Mutating a nanobody against pyridoxal phosphate homeostasis protein

The target is pyridoxal phosphate homeostasis protein: MNLANNIEKVRAKLDQALTTAGRAQEELTLLAVTKHVDVATIKELIPLGIEHIGENRLQEAARKQAALDGLKNKFKWHFVGSLQTNKARQVAADFDLIHSLDRMSLAAALNKAALQLDKELSVLIQVNISGERTKHGIAPGEVGAFYEVLRELPGLCPVGLMTMAPYTSDPETTRPVFRELRKLLEQIRQDYQPGPQWHELSMGMSNDFAVAIEEGATIVRIGSAIFGA

The starting nanobody, numbered sequentially rather than by an antibody scheme: QVQLVESGGGLVQAGGSLRLSCAASRSDIFLLPMGWYRQAPGKQRELVADITSRGSTNYADSVKGRFTIARDNAKNTAYLQMNSLKPEDTAVYYCNAVGRGDFLEQLWGQGTQVTVSS

Folding the sequences together gives this model.
């Protein structure tokens, strides 16, 4: 595995996209998606400057966190997978940011869990831009109303939006998806004046992160480009 | 720990001006979106103004046209220019920001008192 080389190549592409967009490097968080990655490899990420880990399965994340012990605190932990309401307490305890908030029943469960833990849990609203009925996420037209309820939940801190673009052989076809998410973020900012914390756009993965960055992504979720060969 | 440090508060007569400043306690922290909140005695904290890393601004209706938020990224500093001050602007003013993308939590200052006498 050429982990250091793969990360160097990814960073070079990120830097190019940021330069093209006229954006500072500090505006972007690289989230390493470790769903198929063992603990030894995760430890190697620390000297390579990776500070953000994304996991999609709660039990696997818990096992990795336990095996990392004190080293787990070298990372911020993001939950990017589908989340059942009965797992809300564990994910609220173990994760710094939840990307996959997509329904009111989950919001209620996360709020309750956060309050029981005496914490404020940062969340992203997952939005279904493409309109596919089998995809997770709030419809774009419903995001405002959903946000309006979330801002009244004291255990939650909504900090932005997340979307998953359809896979495509031409990454440029994802651009309208990412642009629409950015426009929704700005619409909420104008309509509700939520404050500085409302700024995250989690969009873009190994195939399309350059397009996402050009459209304003603040978090890109990279798995195969780092860990795959 | 990173903290934000406010300065520039004080006592001013109605119609006067003050300029608040906010800087990170560490020089190596790049501040992304930044904003100012205020809290008057017995009231809830309210957003006054914010500014994105790219310079887009928002203002509360109560201060629009009188207050200006700005940032100087080279100095890692945000400013709130407060003109035409009214007694109703009396509050503790708090700086708030999102730190460099390594932190998902908000950063807060300790607050600076602004008192506007009639």
């Amino acid at each position: 595995m050429n982990l250091a080389n793969n990360i160097e190549k990814v960073r070079a592409k990120l830097d190019q996209a940021l330069t093209t967009a006229g954006r500072a490097q500090e505006e972007l968080t690289l989230l390493a998606v470790t769903k198929h990655v063992d603990v030894a490899t995760i430890k190697e990420l620390i000297p390579l400057g990776i500070e953000h880990i994304g996991e999609n399965r709660l039990q696997e994340a818990a096992r990795k966190q336990a095996a990392l012990d004190g080293l787990k605190n070298k990372f911020k932990w993001h939950f990017v997978g589908s989340l059942q309401t009965n797992k809300a307490r564990q994910v609220a305890a173990d994760f710094d940011l939840i990307h996959s908030l997509d329904r009111m029943s989950l919001a209620a469960a996360l709020n309750k869990a956060a309050l029981q833990l005496d914490k404020e849990l940062s969340v992203l609203i997952q939005v279904n831009i493409s309109g596919e009925r089998t995809k997770h996420g709030i419809a774009p037209g419903e995001v405002g109303a959903f946000y309006e309820v979330l801002r009244e939940l004291p255990g939650l801190c909504p900090v932005g939006l997340m979307t998953m673009a359809p896979y495509t052989s031409d990454p440029e076809t994802t651009r309208p998806v990412f642009r629409e998410l950015r426009k929704l973020l700005e619409q909420i900012r104008q309509d509700y004046q939520p404050g500085p914390q409302w700024h995250e756009l989690s969009m873009g993965m190994s195939n399309d992160f350059a397009v996402a960055i050009e459209e304003g992504a603040t978090i890109v979720r990279i798995g195969s480009a780092i860990f795959g060969a | 720990q990173v903290q934000l440090v406010e300065s520039g508060g004080g006592l001013v007569q109605a119609g006067g001006s003050l300029r608040l400043s906010c800087a990170a306690s560490r020089s190596d922290i790049f501040l992304l979106p930044m904003g100012w909140y205020r809290q008057a005695p017995g009231k809830q904290r309210e957003l006054v103004a914010d500014i994105t890393s790219r310079g887009s601004t928002n203002y509360a209706d109560s201060v629009k046209g009188r207050f200006t938020i700005a940032r100087d990224n080279a100095k890692n500093t945000a400013y709130l220019q407060m003109n035409s001050l009214k007694p109703e602007d009396t509050a503790v003013y708090y700086c708030n920001a999102v730190g460099r993308g390594d932190f998902l939590e908000q950063l807060w200052g300790q607050g600076t008192q602004v008192t506007v006498s009639s």

All structures and effects on binding described here are computed predictions, not measurements.

Round 1 makes P33M and R100Y in the starting design, the first template. Binder P33, in CDR1, rests against target P196 and H199, while R100, in CDR3, lies against target E26. The pair comes out far behind in the prediction. No reliable binding pose emerges, so contacts cannot explain the loss. Methionine may be too long for the space beside P196, and tyrosine removes a positive charge near an acidic residue.

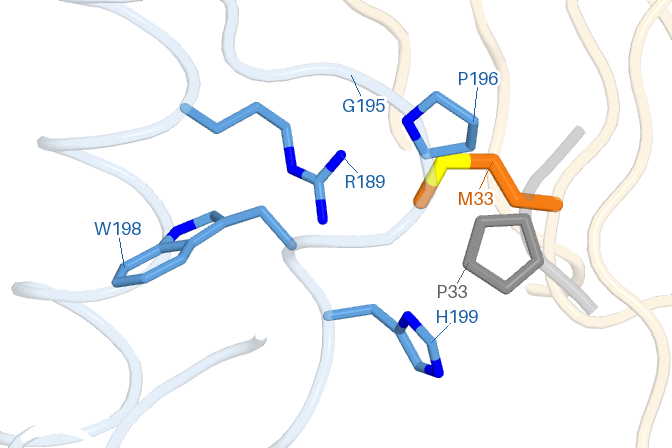
P33M near target R189, G195, P196, W198 and H199, with the old side chain gray, the new one orange and the target's residues blue. These views use one predicted model apiece and draw its polar contacts as dashes; the text follows the consensus of the predictions, so the two can differ.

Round 2 tries G35D and R54Y. Binder G35 in CDR1 only grazes target P196, and R54 in CDR2 sits near the like charge of target R23. The prediction puts this variant far behind the template, with no dependable pose. Removing a repulsion should help in principle, so the cost may lie in forcing aspartate against a nonpolar proline ring, though the tyrosine could also be responsible.

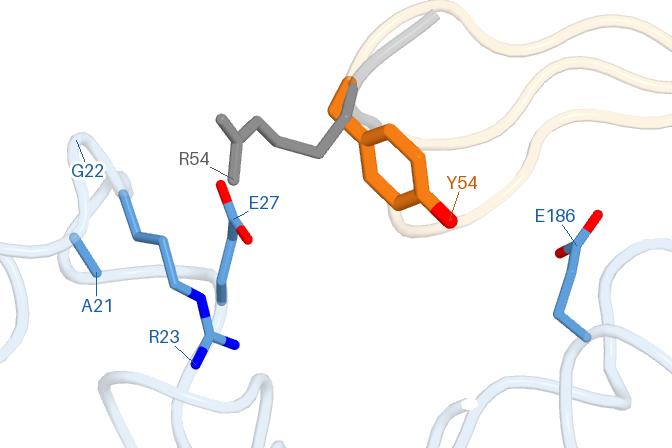
R54Y laid onto the template's pose, near target R23, E27 and E186.

Round 3 combines S53G with R100Y. Binder S53, in CDR2, brushes target E27, and R100 leans on E26. Again the result is far behind in the prediction, and the binder's placement is uncertain. R100Y has now appeared in two large losses, which suggests that the arginine matters, although neither round isolates it.

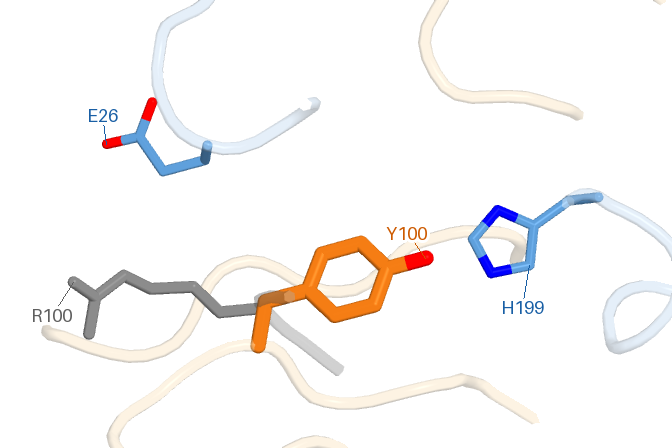
R100Y laid onto the template's pose, with target E26 and H199.

Round 4 introduces P33K, D50Y, S56Y and Y59F. Binder P33 touches target P196 and H199. In CDR2, D50 forms a salt bridge with target R189 and touches P196, S56 hydrogen-bonds to R189, and the Y59 backbone bonds to target Q193. The set comes out far behind in the prediction and yields no trustworthy pose. Replacing R189's small polar partners with bulky rings is a plausible cause, as is the long lysine at 33.

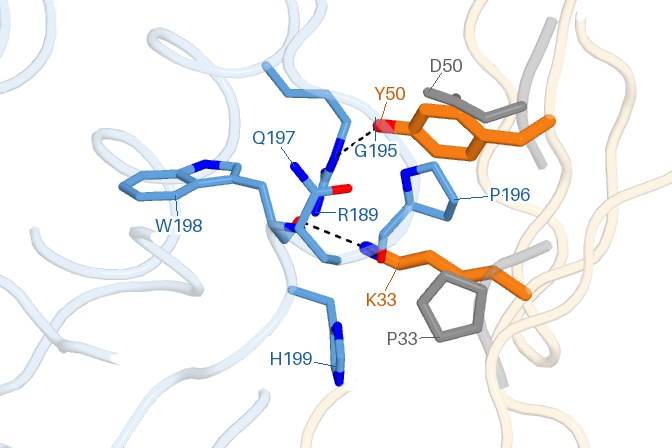
P33K and D50Y beside target R189 and the G195 to H199 loop.

Round 5 makes F30Y and D102G, still on the starting design. Binder F30 in CDR1 lies against target E26, and D102 in CDR3 has no lasting contact. This pair comes out ahead in the prediction and becomes the template. Y30 keeps the E26 contact and also reaches target A24, while G102 skims target K76. The gain could come from the wider reach of tyrosine, or from glycine letting CDR3 bend closer to the surface.

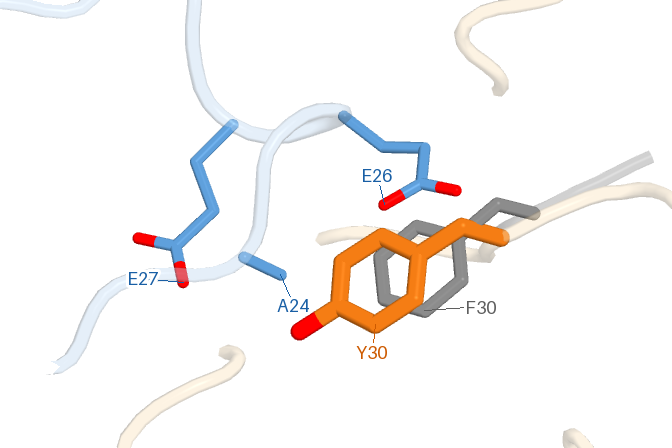
F30Y with target A24, E26 and E27.

Round 6 brings P33G, S53R, G101E and F103L. In the template, P33 meets target P196 and H199, S53 brushes E27, and G101 has no stable partner. F103, in CDR3, spreads across target H52, K76, H78, D96 and L97. The variant comes out ahead in the prediction, and all four mutations carry forward.

L103 retains K76, D96 and L97, G33 only grazes P196, and neither R53 nor E101 holds a contact. Elsewhere, binder Y30 gains a hydrogen bond to target E27 and L32 settles against H199, while binder Y37 loses P196 and V98 loses H199. Smaller residues at 33 and 103 may let the loops reseat, but no single mutation can take the credit.

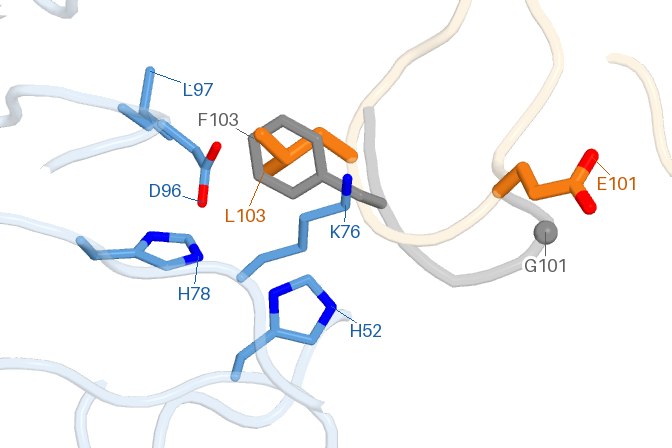
F103L and G101E, with target H52, K76, H78, D96 and L97.

Round 7 tests L32G and E101K. Binder L32 in CDR1 rests on target H199, and E101 makes no persistent contact. The prediction comes out about level, so the template stays. Neither new residue engages the target, and the G102 backbone loses a hydrogen bond to target H52. However, binder Y37 regains P196, V98 regains H199, and R100 bonds to the backbone of target E27. These gains may offset the losses.

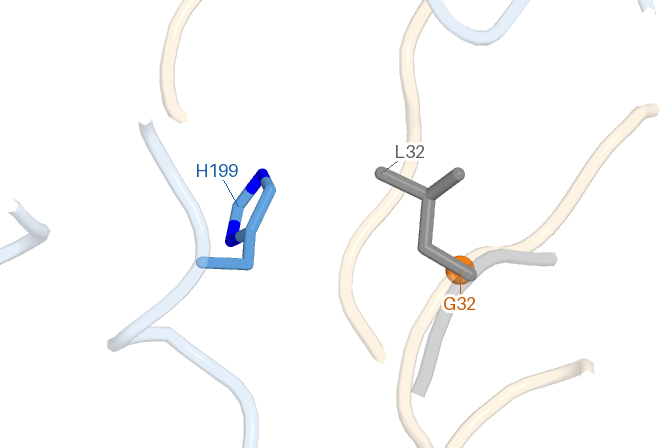
L32G beside target H199.

Round 8 makes G99I and E105K, at CDR3 positions with no consistent target contact. Together they come out ahead in the prediction and enter the template. The new side chains also lack steady partners, but framework Y37 now touches target P196, and N58 in CDR2 touches target Q190. The contacts explain little here. Isoleucine may stiffen the loop, or the charge reversal may suit the acidic residues on this face of the target.

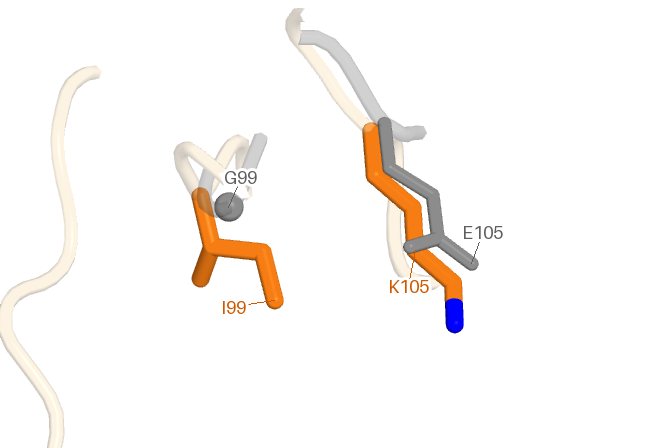
G99I and E105K, with no target residue close enough to draw.

Round 9 tries G33K and G102Q. Binder G33 is in slight contact with target P196, and the G102 backbone hydrogen-bonds to target H52. The variant lands far behind in the prediction, without a credible pose. Both mutations put long side chains where there were none, so crowding is a reasonable guess. It would fit the earlier losses involving methionine and lysine at 33.

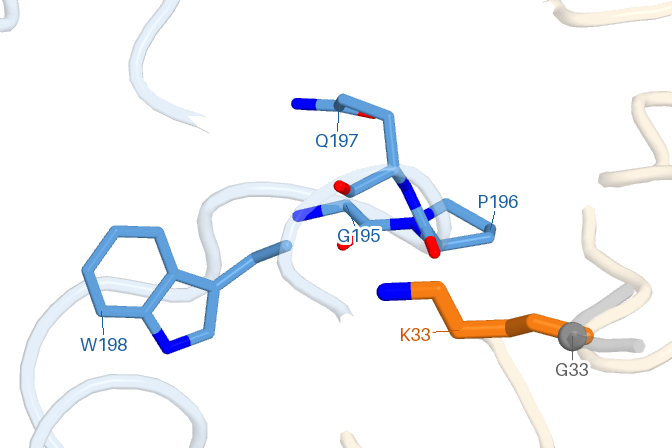
G33K laid onto the template's pose, near target G195, P196, Q197 and W198.

Round 10 pairs Y30R with N58S. Binder Y30 covers target A24, E26 and E27 and hydrogen-bonds to E27. N58 bonds to the backbone of target R189 and lies along R189 and Q190. The outcome is roughly a tie in the prediction, and the template is kept. R30 stays against E26 and forms a salt bridge with E27, whereas S58 only skims R189, Q190 and Q193. Binder L47 loses target G195, and R100 loses its bond to the E26 backbone. The new charge pair may compensate for the shorter reach of serine.

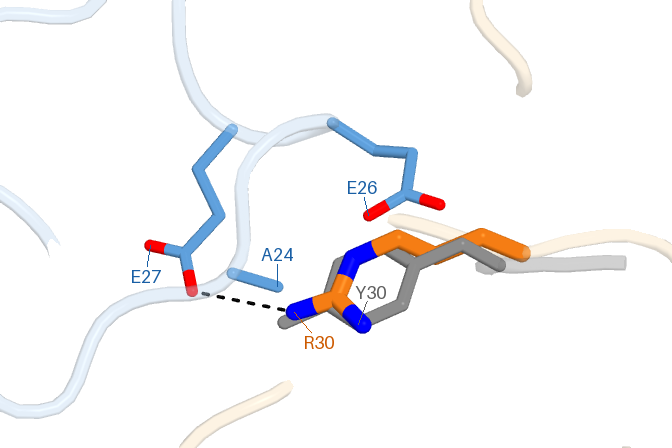
Y30R with target A24, E26 and E27.

Round 11 makes D50I and G102N. Binder D50 pairs with target R189 and touches P196, while G102 bonds through its backbone to target H52. This variant comes out far behind in the prediction. I50 still touches R189 but cannot form the salt bridge. The binder's S56 backbone bond to R189 also goes, as do the contacts of Y37 with P196 and L47 with G195. N102 keeps the H52 bond and adds contact with target E51 and K76. Since the losses cluster around position 50, removing the aspartate is the likelier cause.

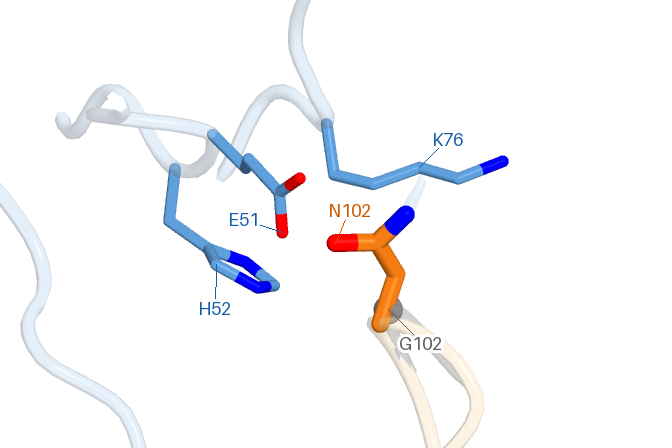
G102N with target E51, H52 and K76.

Round 12 introduces R100D and L104N in CDR3. In this template, R100 hydrogen-bonds to target T29 and the E26 backbone and forms a salt bridge with E200. L104 lies against target H199 and E200. The prediction places the pair far behind. D100 keeps only a faint touch on E26 and T29, and N104 contacts target V159 and H199. Binder L32 loses H199 and N58 loses Q190, though D50 gains G195. A short, negative side chain probably suits the space between E26 and E200 poorly, and the more polar residue at 104 may add to the cost.

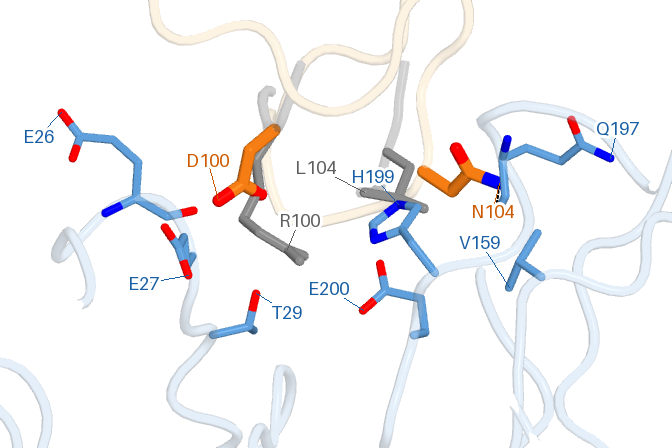
L104N and R100D among target E26, T29, V159, H199 and E200.

Round 13 combines Y30D, L32E, N58D and Q106L. Binder Y30 contacts target A24, E26 and E27, L32 meets H199, N58 engages R189 and Q190, and Q106 in CDR3 rests on Q197. The combination falls far behind in the prediction, and no reliable pose remains to inspect. The added negative charge may be repelled, particularly at position 30 beside E26 and E27.

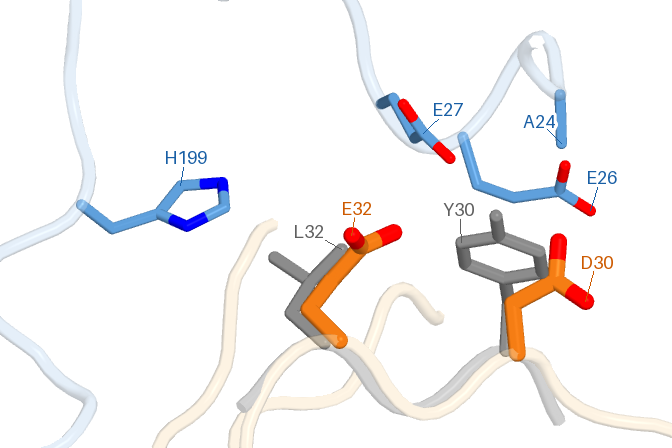
L32E and Y30D laid onto the template's pose, with target A24, E26, E27 and H199.

Round 14 tests I29V and G102P. Binder I29 in CDR1 has no regular target partner, and G102 makes its backbone bond to target H52. The two designs come out about even in the prediction, so the template stands. V29 likewise finds no partner. P102 gives up the hydrogen bond but lays its ring against H52 and K76, and binder L103 also reaches H52. Close packing appears to make up for the lost bond.

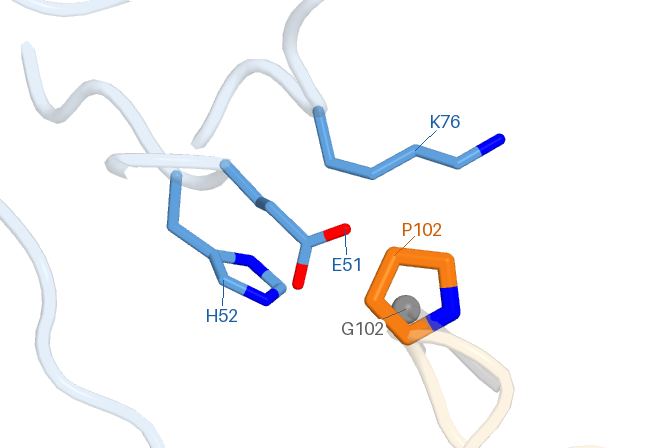
G102P with target E51, H52 and K76.

The best design overall is the template from round 8, carrying F30Y, P33G, S53R, G99I, G101E, D102G, F103L and E105K. It comes out far ahead of the start in the prediction, with a confidently modelled interface.

Its sequence is: QVQLVESGGGLVQAGGSLRLSCAASRSDIYLLGMGWYRQAPGKQRELVADITRRGSTNYADSVKGRFTIARDNAKNTAYLQMNSLKPEDTAVYYCNAVIREGLLKQLWGQGTQVTVSS

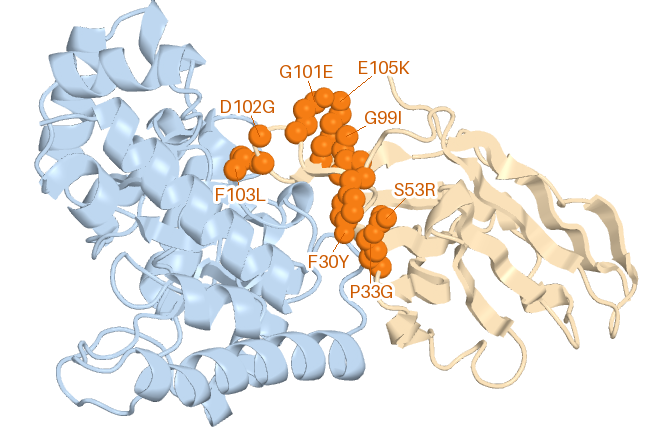
The whole final complex, with the target pale blue, the binder pale orange and the side chains that differ from the start as orange spheres.

Against this target, the predictions favor complementary charges at two sites: binder D50 facing target R189, and binder R100 reaching target E26, T29 and E200. Small polar residues support the first site, with binder S56, T57 and N58 hydrogen-bonding along target E186, R189 and Q190. At binder position 30, they favor a large side chain that can donate a hydrogen bond to target E27, either tyrosine or, apparently, arginine.

Around these polar contacts, the favored design covers the target's Q193 to E200 stretch with binder L32, Y37, L47, N96, V98, L104 and Q106, although L32 seems dispensable. Leucine at 103 is enough for the target patch of K76, D96 and L97. Compact residues are favored at 33 and 102, with glycine at both in the best design and proline tolerated at 102. I99 and K105 help as a pair without steady contacts of their own.

The predictions argue against replacing D50 or R100, putting long side chains at 33, and placing acidic residues next to target E26, E27 and E200. Because every round changes more than one residue, each of these single-position preferences remains an inference.